Interviewer: The starting design is a nanobody against a DUF2922 domain-containing protein from Acetobacterium.

The target sequence is: MAEFKLAMVFKNAVDKNVSMTIPDVKPTVTQAEAVALMDTILTTGIFTPNNIAMVSKVDCKMVETTTSDFYNVP

The starting binder is: EVQLVESGGGLVQAGESLRLSCAASGSINSVQLEGWYRQPPGKQREGVAAIFLDGLTLYAESVKGRFAISKANAKNTVYLQMNSLRPEDTAVYYCKVLVGNRLYWGQGTQVTVSS

Predicted structure:
Amino acid sequence: MAEFKLAMVFKNAVDKNVSMTIPDVKPTVTQAEAVALMDTILTTGIFTPNNIAMVSKVDCKMVETTTSDFYNVP
Amino acid sequence: EVQLVESGGGLVQAGESLRLSCAASGSINSVQLEGWYRQPPGKQREGVAAIFLDGLTLYAESVKGRFAISKANAKNTVYLQMNSLRPEDTAVYYCKVLVGNRLYWGQGTQVTVSS
């Protein structure tokens, strides 16, 4: 079974990259929706990791993880 | 115009739970973000949790696994379920919404966690 997460990278006010991740997203999340979500985070300013404002977008990836079960106790 | 009223704060012991509510009055037809931030005593405010128009949620690392944001669209209300509370969670909690191009926030509700 495949799992999906949205991995975002922003640049903060001191020119350092800041990563934020949304787990358990649907694979139907579009590029436009993901970019709009990043813009909303920047516009609202609600998250300021390390108390430094994020100022721009750097990267956004949909990450798929597939796990194979080789053994599970019944 | 939108007005937000937070409620549900109080004094609790470490390890206990609280559920905060943010009731919106006015028209919220196209809410792009609903979220919570907090201001601990003597510190800068910090984001806690957000829920987006498409239902995706995002949490600060310090609260992941303990807090859960949800909303009841029929009641025009956003909730923050806070479990396994710690003294470090002591703060005034504010809800924030983005509707159209305008930001709104309430007056806040005090949460105090004693050890």

How does it sit on the target?

Designer: All structures and binding outcomes here are computed, not measured. Numbering is sequential along each chain, with no antibody scheme.

The binder's CDR2 covers a largely hydrophobic surface. Its Phe52 lies on the target helix at Leu37, Thr40 and Ile41, its Leu56 and Leu58 reach target Ile22 and nearby side chains, and its Ala50 meets target Phe47. Leu33 in CDR1 and Leu98 and Leu103 in CDR3 gather around target Thr44, whose backbone accepts a hydrogen bond from binder Lys96. In the framework, Gly47 makes a backbone hydrogen bond with target Ile46. This design is our first reference, meaning the best so far.

Interviewer: Would F52I leave the binder binding any differently from the reference?

Designer: Yes, more weakly, by prediction. In the reference, the CDR2 ring rests on target Leu37, Thr40 and Ile41. With isoleucine, no reliable pose emerges. The smaller, branched side chain is still hydrophobic, but may cover that helix face less well.

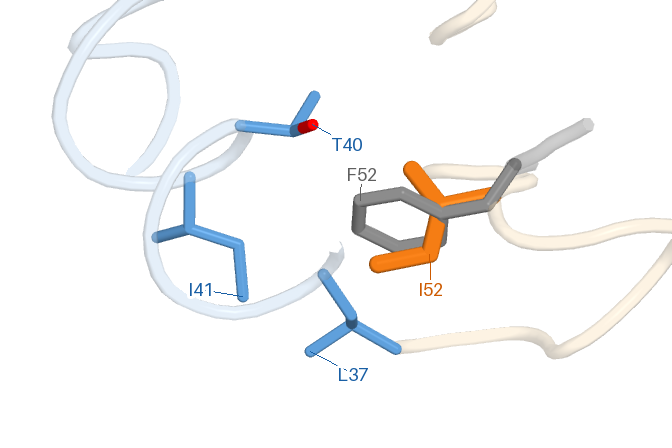
F52I beside target Leu37, Thr40 and Ile41, with the old side chain in gray, the new one in orange and target residues in blue. The close-ups each come from a single predicted structure, whose polar contacts are dashed; the discussion ignores those that don't recur across predictions.

Interviewer: Does binding get worse or better with L56F?

Designer: Worse, most likely. Leu56 in CDR2 nestles against target Ile22, Val25 and Leu37, whereas the phenylalanine design cannot be placed with confidence. Both side chains suit nonpolar surroundings, and without new contacts to inspect, the cause stays open.

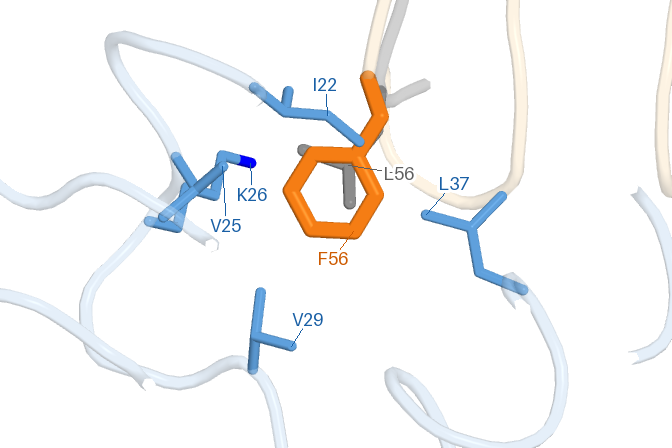
L56F with target Ile22, Val25, Lys26, Val29 and Leu37.

Interviewer: After F52R, how well does this binder bind?

Designer: Probably far less well than before, and its pose is uncertain. Arginine puts a charge where the ring covers target Leu37, Thr40 and Ile41. Burying it there would be costly, which may be why it fares even worse than isoleucine.

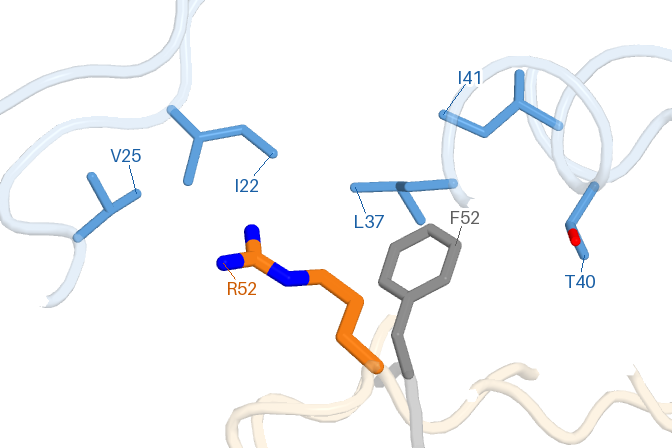
F52R with target Ile22, Val25, Leu37, Thr40 and Ile41.

Interviewer: Are A50F and L56K tolerated together without loss of affinity?

Designer: No, the predicted loss is large, with no dependable pose. Both sit in CDR2. A ring replaces the small alanine against target Phe47, and a charge replaces the leucine among target Ile22, Val25 and Leu37. Crowding and charge burial are both plausible, but this design cannot separate them.

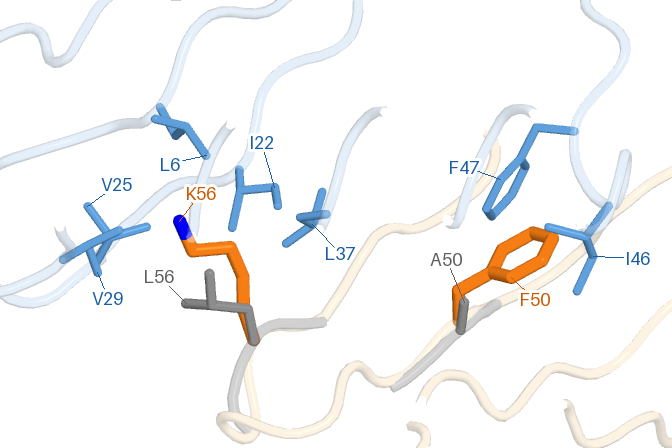
L56K and A50F laid onto the earlier design's pose, with target residues including Ile22, Val25, Leu37 and Phe47.

Interviewer: Does L33Y with T57W make the binder stick better?

Designer: No, the pair is expected to make binding worse. Leu33 in CDR1 fits against target Thr40, Thr44 and Ile46, while Thr57 in CDR2 only grazes target Ile22. With both enlarged to aromatics, the binder finds no convincing placement. Either could be too bulky.

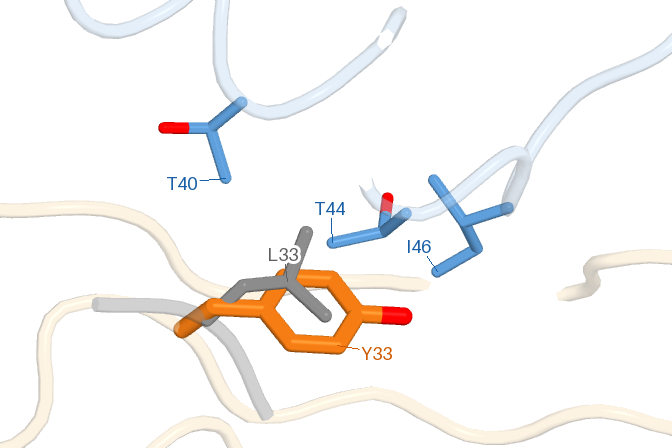
L33Y with target Thr40, Thr44 and Ile46.

Interviewer: Is the G35D design a stronger binder than the reference?

Designer: No, it is predicted to be weaker. Gly35 in CDR1 just brushes target Ile46, and the aspartate design has no trustworthy pose. I infer that a charged side chain is unwelcome so near that hydrophobic residue, though losing glycine could also strain the binder itself.

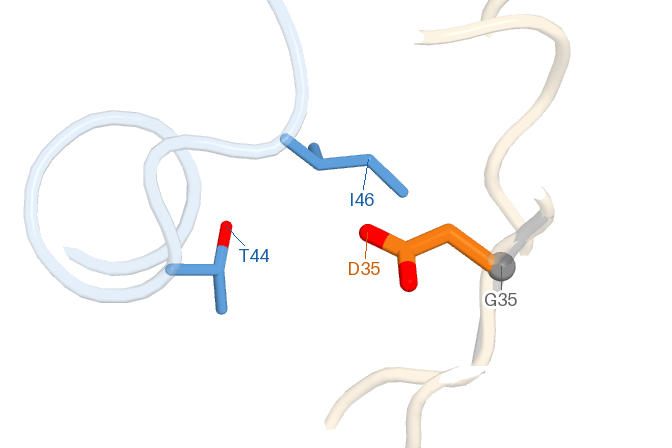
G35D laid onto the earlier design's pose, with target Thr44 and Ile46.

Interviewer: Would T57I change how the binder binds?

Designer: Yes, it is predicted to bind more strongly, and this becomes the reference. The contacts do not explain it. Isoleucine, like threonine, hardly reaches target Ile22, and the neighboring binder Leu58 even loses its contact with target Ile41. An indirect effect on the shape of CDR2 is possible.

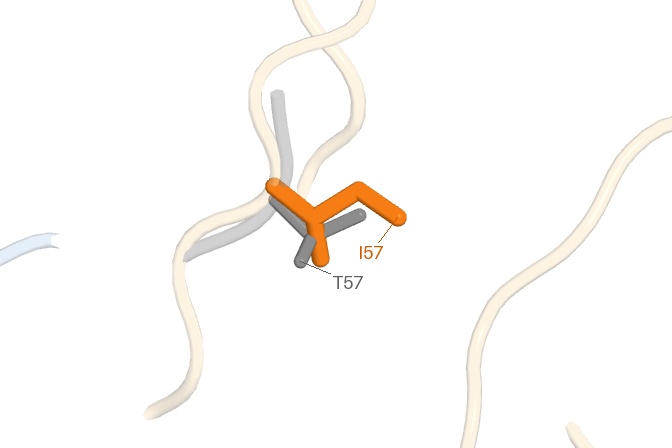
T57I, with no target residue close enough to be drawn.

Interviewer: Is binding worse or better with Y59I and L98P?

Designer: Much worse, most likely, and no clear pose remains. Tyr59 in CDR2 only skims target Phe47, while Leu98 in CDR3 presses on target Thr44. Proline would shorten that reach and constrain the backbone, but the loss of tyrosine may matter too.

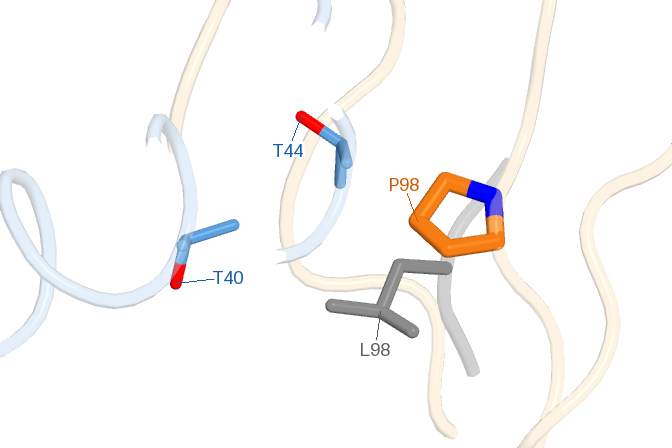
L98P with target Thr40 and Thr44.

Interviewer: After L56F and L58M together, how well does it bind?

Designer: Probably about as well as before, so the reference stays. Phe56 keeps the leucine's contacts with target Ile22, Val25, Val29 and Leu37 and adds Glu33. Met58 keeps target Met20, Ile22 and Phe47 and adds Met8 and Ile41. In CDR3, however, Lys96 loses its hydrogen bond to target Thr44, and Leu103 slips off the same residue. Gains on one side may be offset on the other.

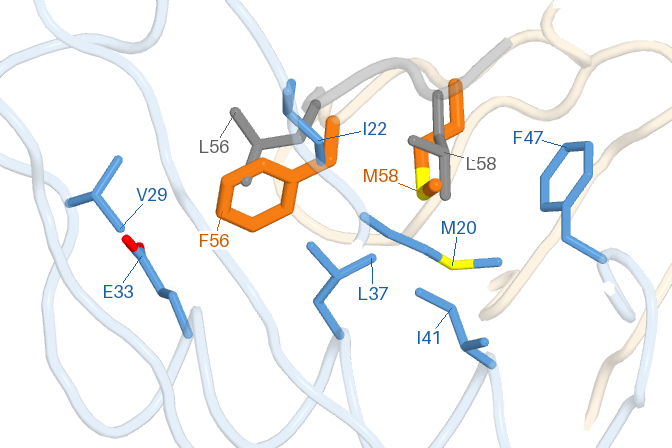
L56F and L58M with target Met20, Ile22, Val29, Glu33, Leu37, Ile41 and Phe47.

Interviewer: Is L58F tolerated without loss of affinity?

Designer: No, predicted affinity falls. The ring still meets target Met20 and Phe47, but trades Ile22 for Thr21 on the same strand. Binder Leu56 also comes away from target Val29 and Leu37. The rigid ring seems to fit differently enough to disturb neighboring CDR2 packing.

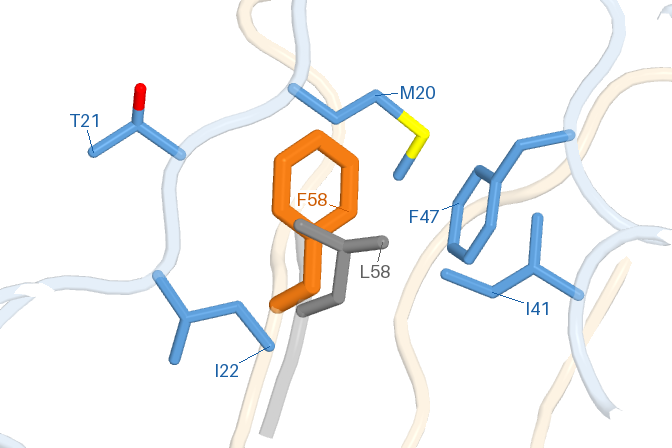
L58F with target Met20, Thr21, Ile22, Ile41 and Phe47.

Interviewer: Does L98S make the binder stick better?

Designer: No, modelled binding gets worse. Leucine lies against target Thr44, which the short, polar serine scarcely reaches. Farther off, binder Leu56 loses target Val29 and Leu37, and binder Gln44 loses target Asn51, although some contacts form elsewhere. Position 98 appears to need enough nonpolar bulk to cover the threonine.

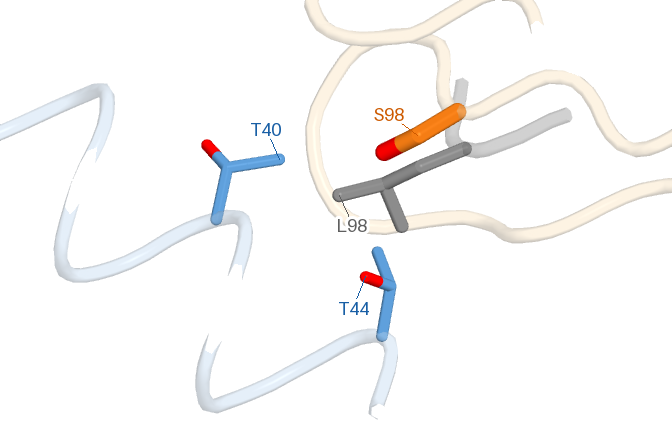
L98S with target Thr40 and Thr44.

Interviewer: Is the A50M design stronger than the reference?

Designer: No, it is predicted to be far weaker, with no credible pose. Alanine already touches target Phe47, so there is probably little room for more, even for a flexible hydrophobic chain. Crowding would also fit the earlier design containing A50F.

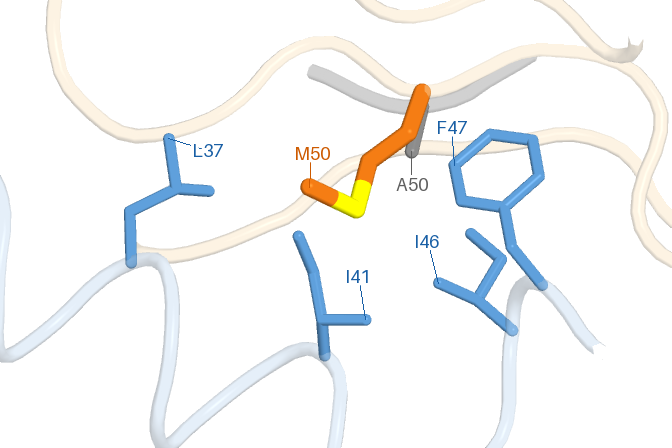
A50M with target Leu37, Ile41, Ile46 and Phe47.

Interviewer: Would F52I alter binding now that the reference carries Ile57?

Designer: Yes, the prediction is again for weaker binding. This time there is a pose, and isoleucine touches the same target residues as the ring: Leu37, Thr40 and Ile41. Binder Leu53 gains contact with the helix, but binder Leu56 loses target Ile22 and Val29. The ring may help seat the whole loop.

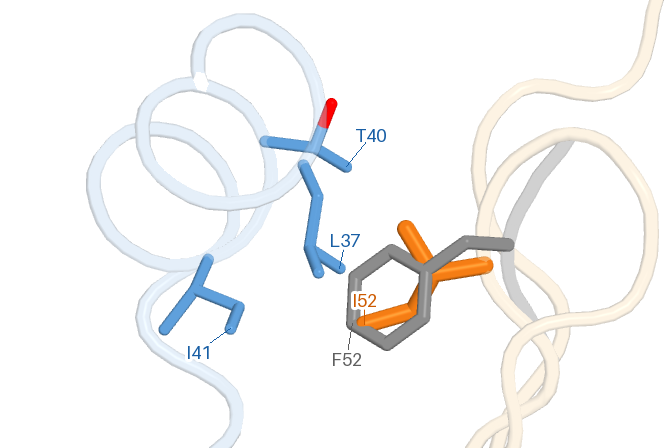
F52I with target Leu37, Thr40 and Ile41.

Interviewer: Does binding get worse or better with L33M?

Designer: Better, most likely, and this is the new reference. In the outgoing reference, Leu33 touches target Thr40 and Ile46, and methionine adds Thr44. Its longer, unbranched chain may fit better where the helix gives way to the loop. That contact alone is not the explanation, since Leu33 also makes it in some designs that fare worse.

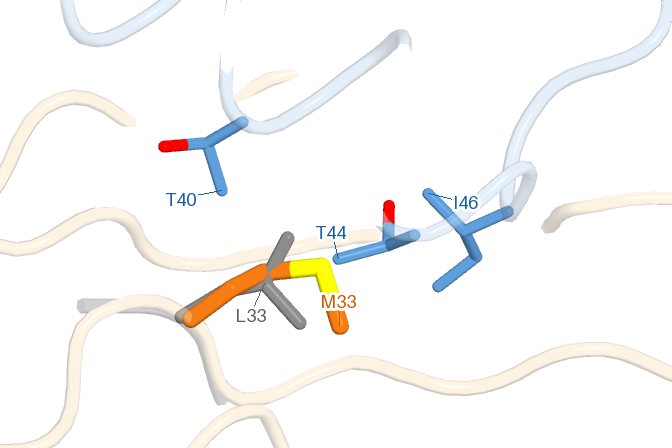
L33M with target Thr40, Thr44 and Ile46.

Interviewer: After L58M by itself, how well does this binder bind?

Designer: Probably less well than before. Here Leu58 touches target Met8, Met20 and Phe47. Methionine gives up Met8 and picks up Ile22 and Ile41, while binder Tyr37 gains target Ile46. Those contacts do not account for the decline. Leucine's compact shape may simply suit the spot.

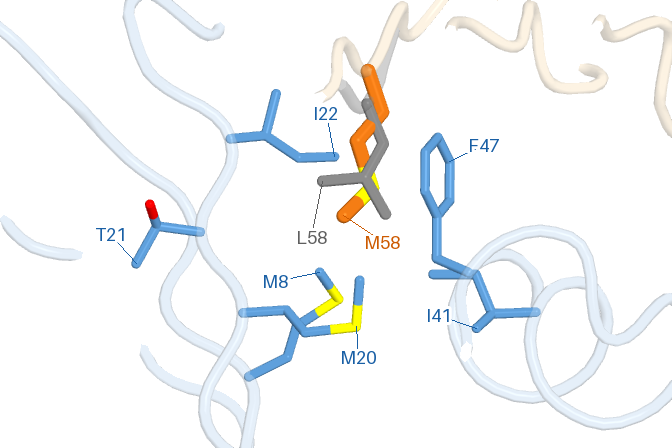
L58M with target Met8, Met20, Thr21, Ile22, Ile41 and Phe47.

Interviewer: Are L56F and L98F tolerated together without loss of affinity?

Designer: Yes, and predicted affinity even improves, so both enter the reference. Phe56 keeps target Val29 and Leu37, drops Val25, and gains Ile22 and Glu33. Phe98 spreads from target Thr44 onto Thr43. Binder Tyr37 and Lys96 now meet target Ile46, though binder Met33 leaves target Thr40.

The rings may cover more surface at both ends of the helix face, but neither earns the credit alone. L56F by itself is unfavorable in the starting design, and L98F appears only in this pairing.

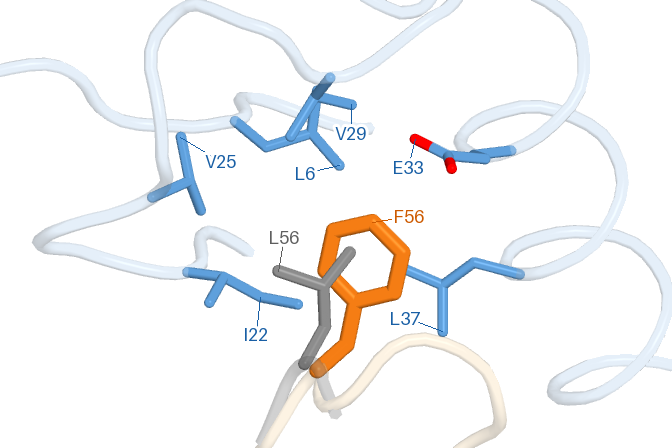
L56F with target Leu6, Ile22, Val25, Val29, Glu33 and Leu37.

Interviewer: Does F56W make it stick better?

Designer: No, it is expected to make binding worse. Tryptophan keeps target Ile22, Val29 and Leu37 and reaches Leu6, but loses Glu33, as does binder Asp54. The larger ring system may nudge CDR2 away from that part of the helix.

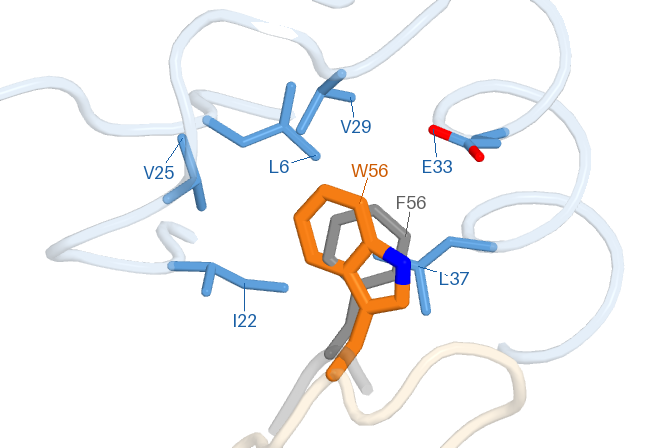
F56W with target Leu6, Ile22, Val25, Val29, Glu33 and Leu37.

Interviewer: Is the L103Q design a stronger binder than the reference?

Designer: No, it is weaker in the prediction. Leu103 in CDR3 sits against target Thr44, whereas glutamine only brushes Thr43 and Thr44. Binder Gln44, Ala50 and Lys96 also lose their packing against target Asn51, Phe47 and Ile46, respectively. Threonine has a methyl group, and a nonpolar partner seems to suit it better here than an amide.

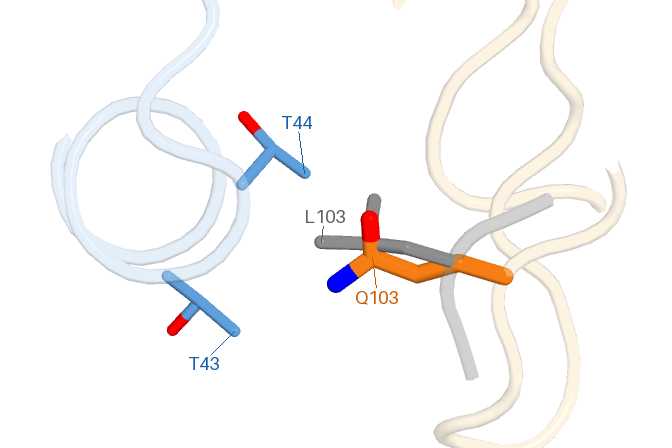
L103Q with target Thr43 and Thr44.

Interviewer: Would A50R with F56I leave it binding any differently?

Designer: Yes, far more weakly, by prediction, and the pose cannot be trusted. Arginine brings bulk and charge up against target Phe47, while isoleucine removes the ring that spans target Ile22, Val29, Glu33 and Leu37. Their effects cannot be separated, though the result fits the other enlargements of binder Ala50.

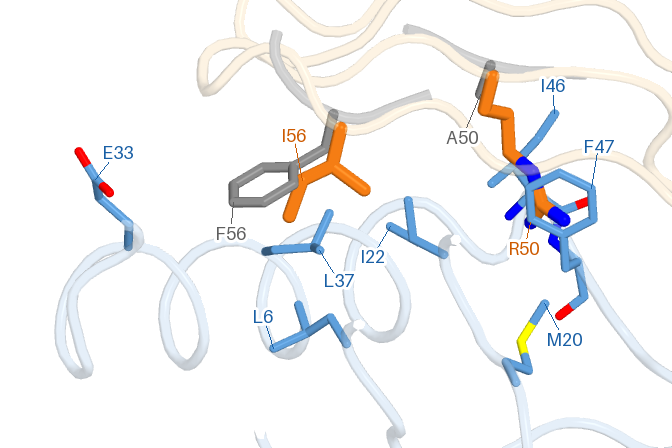
F56I and A50R laid onto the earlier design's pose, with target residues including Ile22, Glu33, Leu37 and Phe47.

Interviewer: Which design comes out best overall?

Designer: The one carrying L33M, L56F, T57I and L98F. It is predicted to bind far better than the start, and its modelled interface is confident.

Its sequence is: EVQLVESGGGLVQAGESLRLSCAASGSINSVQMEGWYRQPPGKQREGVAAIFLDGFILYAESVKGRFAISKANAKNTVYLQMNSLRPEDTAVYYCKVFVGNRLYWGQGTQVTVSS

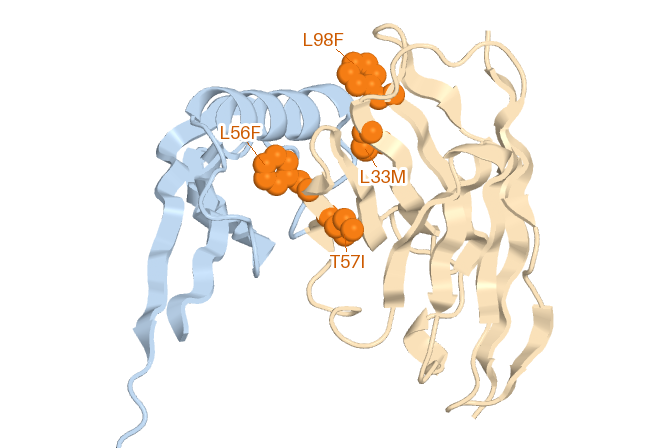
The whole final complex, with the target in pale blue, the binder in pale orange and the side chains that differ from the start as orange spheres.

Interviewer: So what does this target want from a binder?

Designer: The predictions favor well-fitted hydrophobic side chains over the target's helix, its Met20 to Ile22 strand and its Ile46 and Phe47 loop. In the binder's CDR2, that means phenylalanine at 52 on the helix, a small alanine at 50 against target Phe47, and leucine at 58 between strand and loop. Isoleucine at 57 helps for reasons the contacts leave unclear.

Around target Thr44, they favor methionine at binder position 33 and nonpolar bulk at 98 and 103. Phenylalanines at 56 and 98 are supported as a pair. The best design also retains the hydrogen bonds from binder Gly47 and Lys96 to the target's backbone.

The predictions argue against enlarging binder position 50, putting charge at 35 or 52, placing polar side chains at 98 or 103, and going as large as tryptophan at 56. Extra hydrophobic contacts are not enough by themselves: a side chain has to fit while leaving its neighbors seated on the target.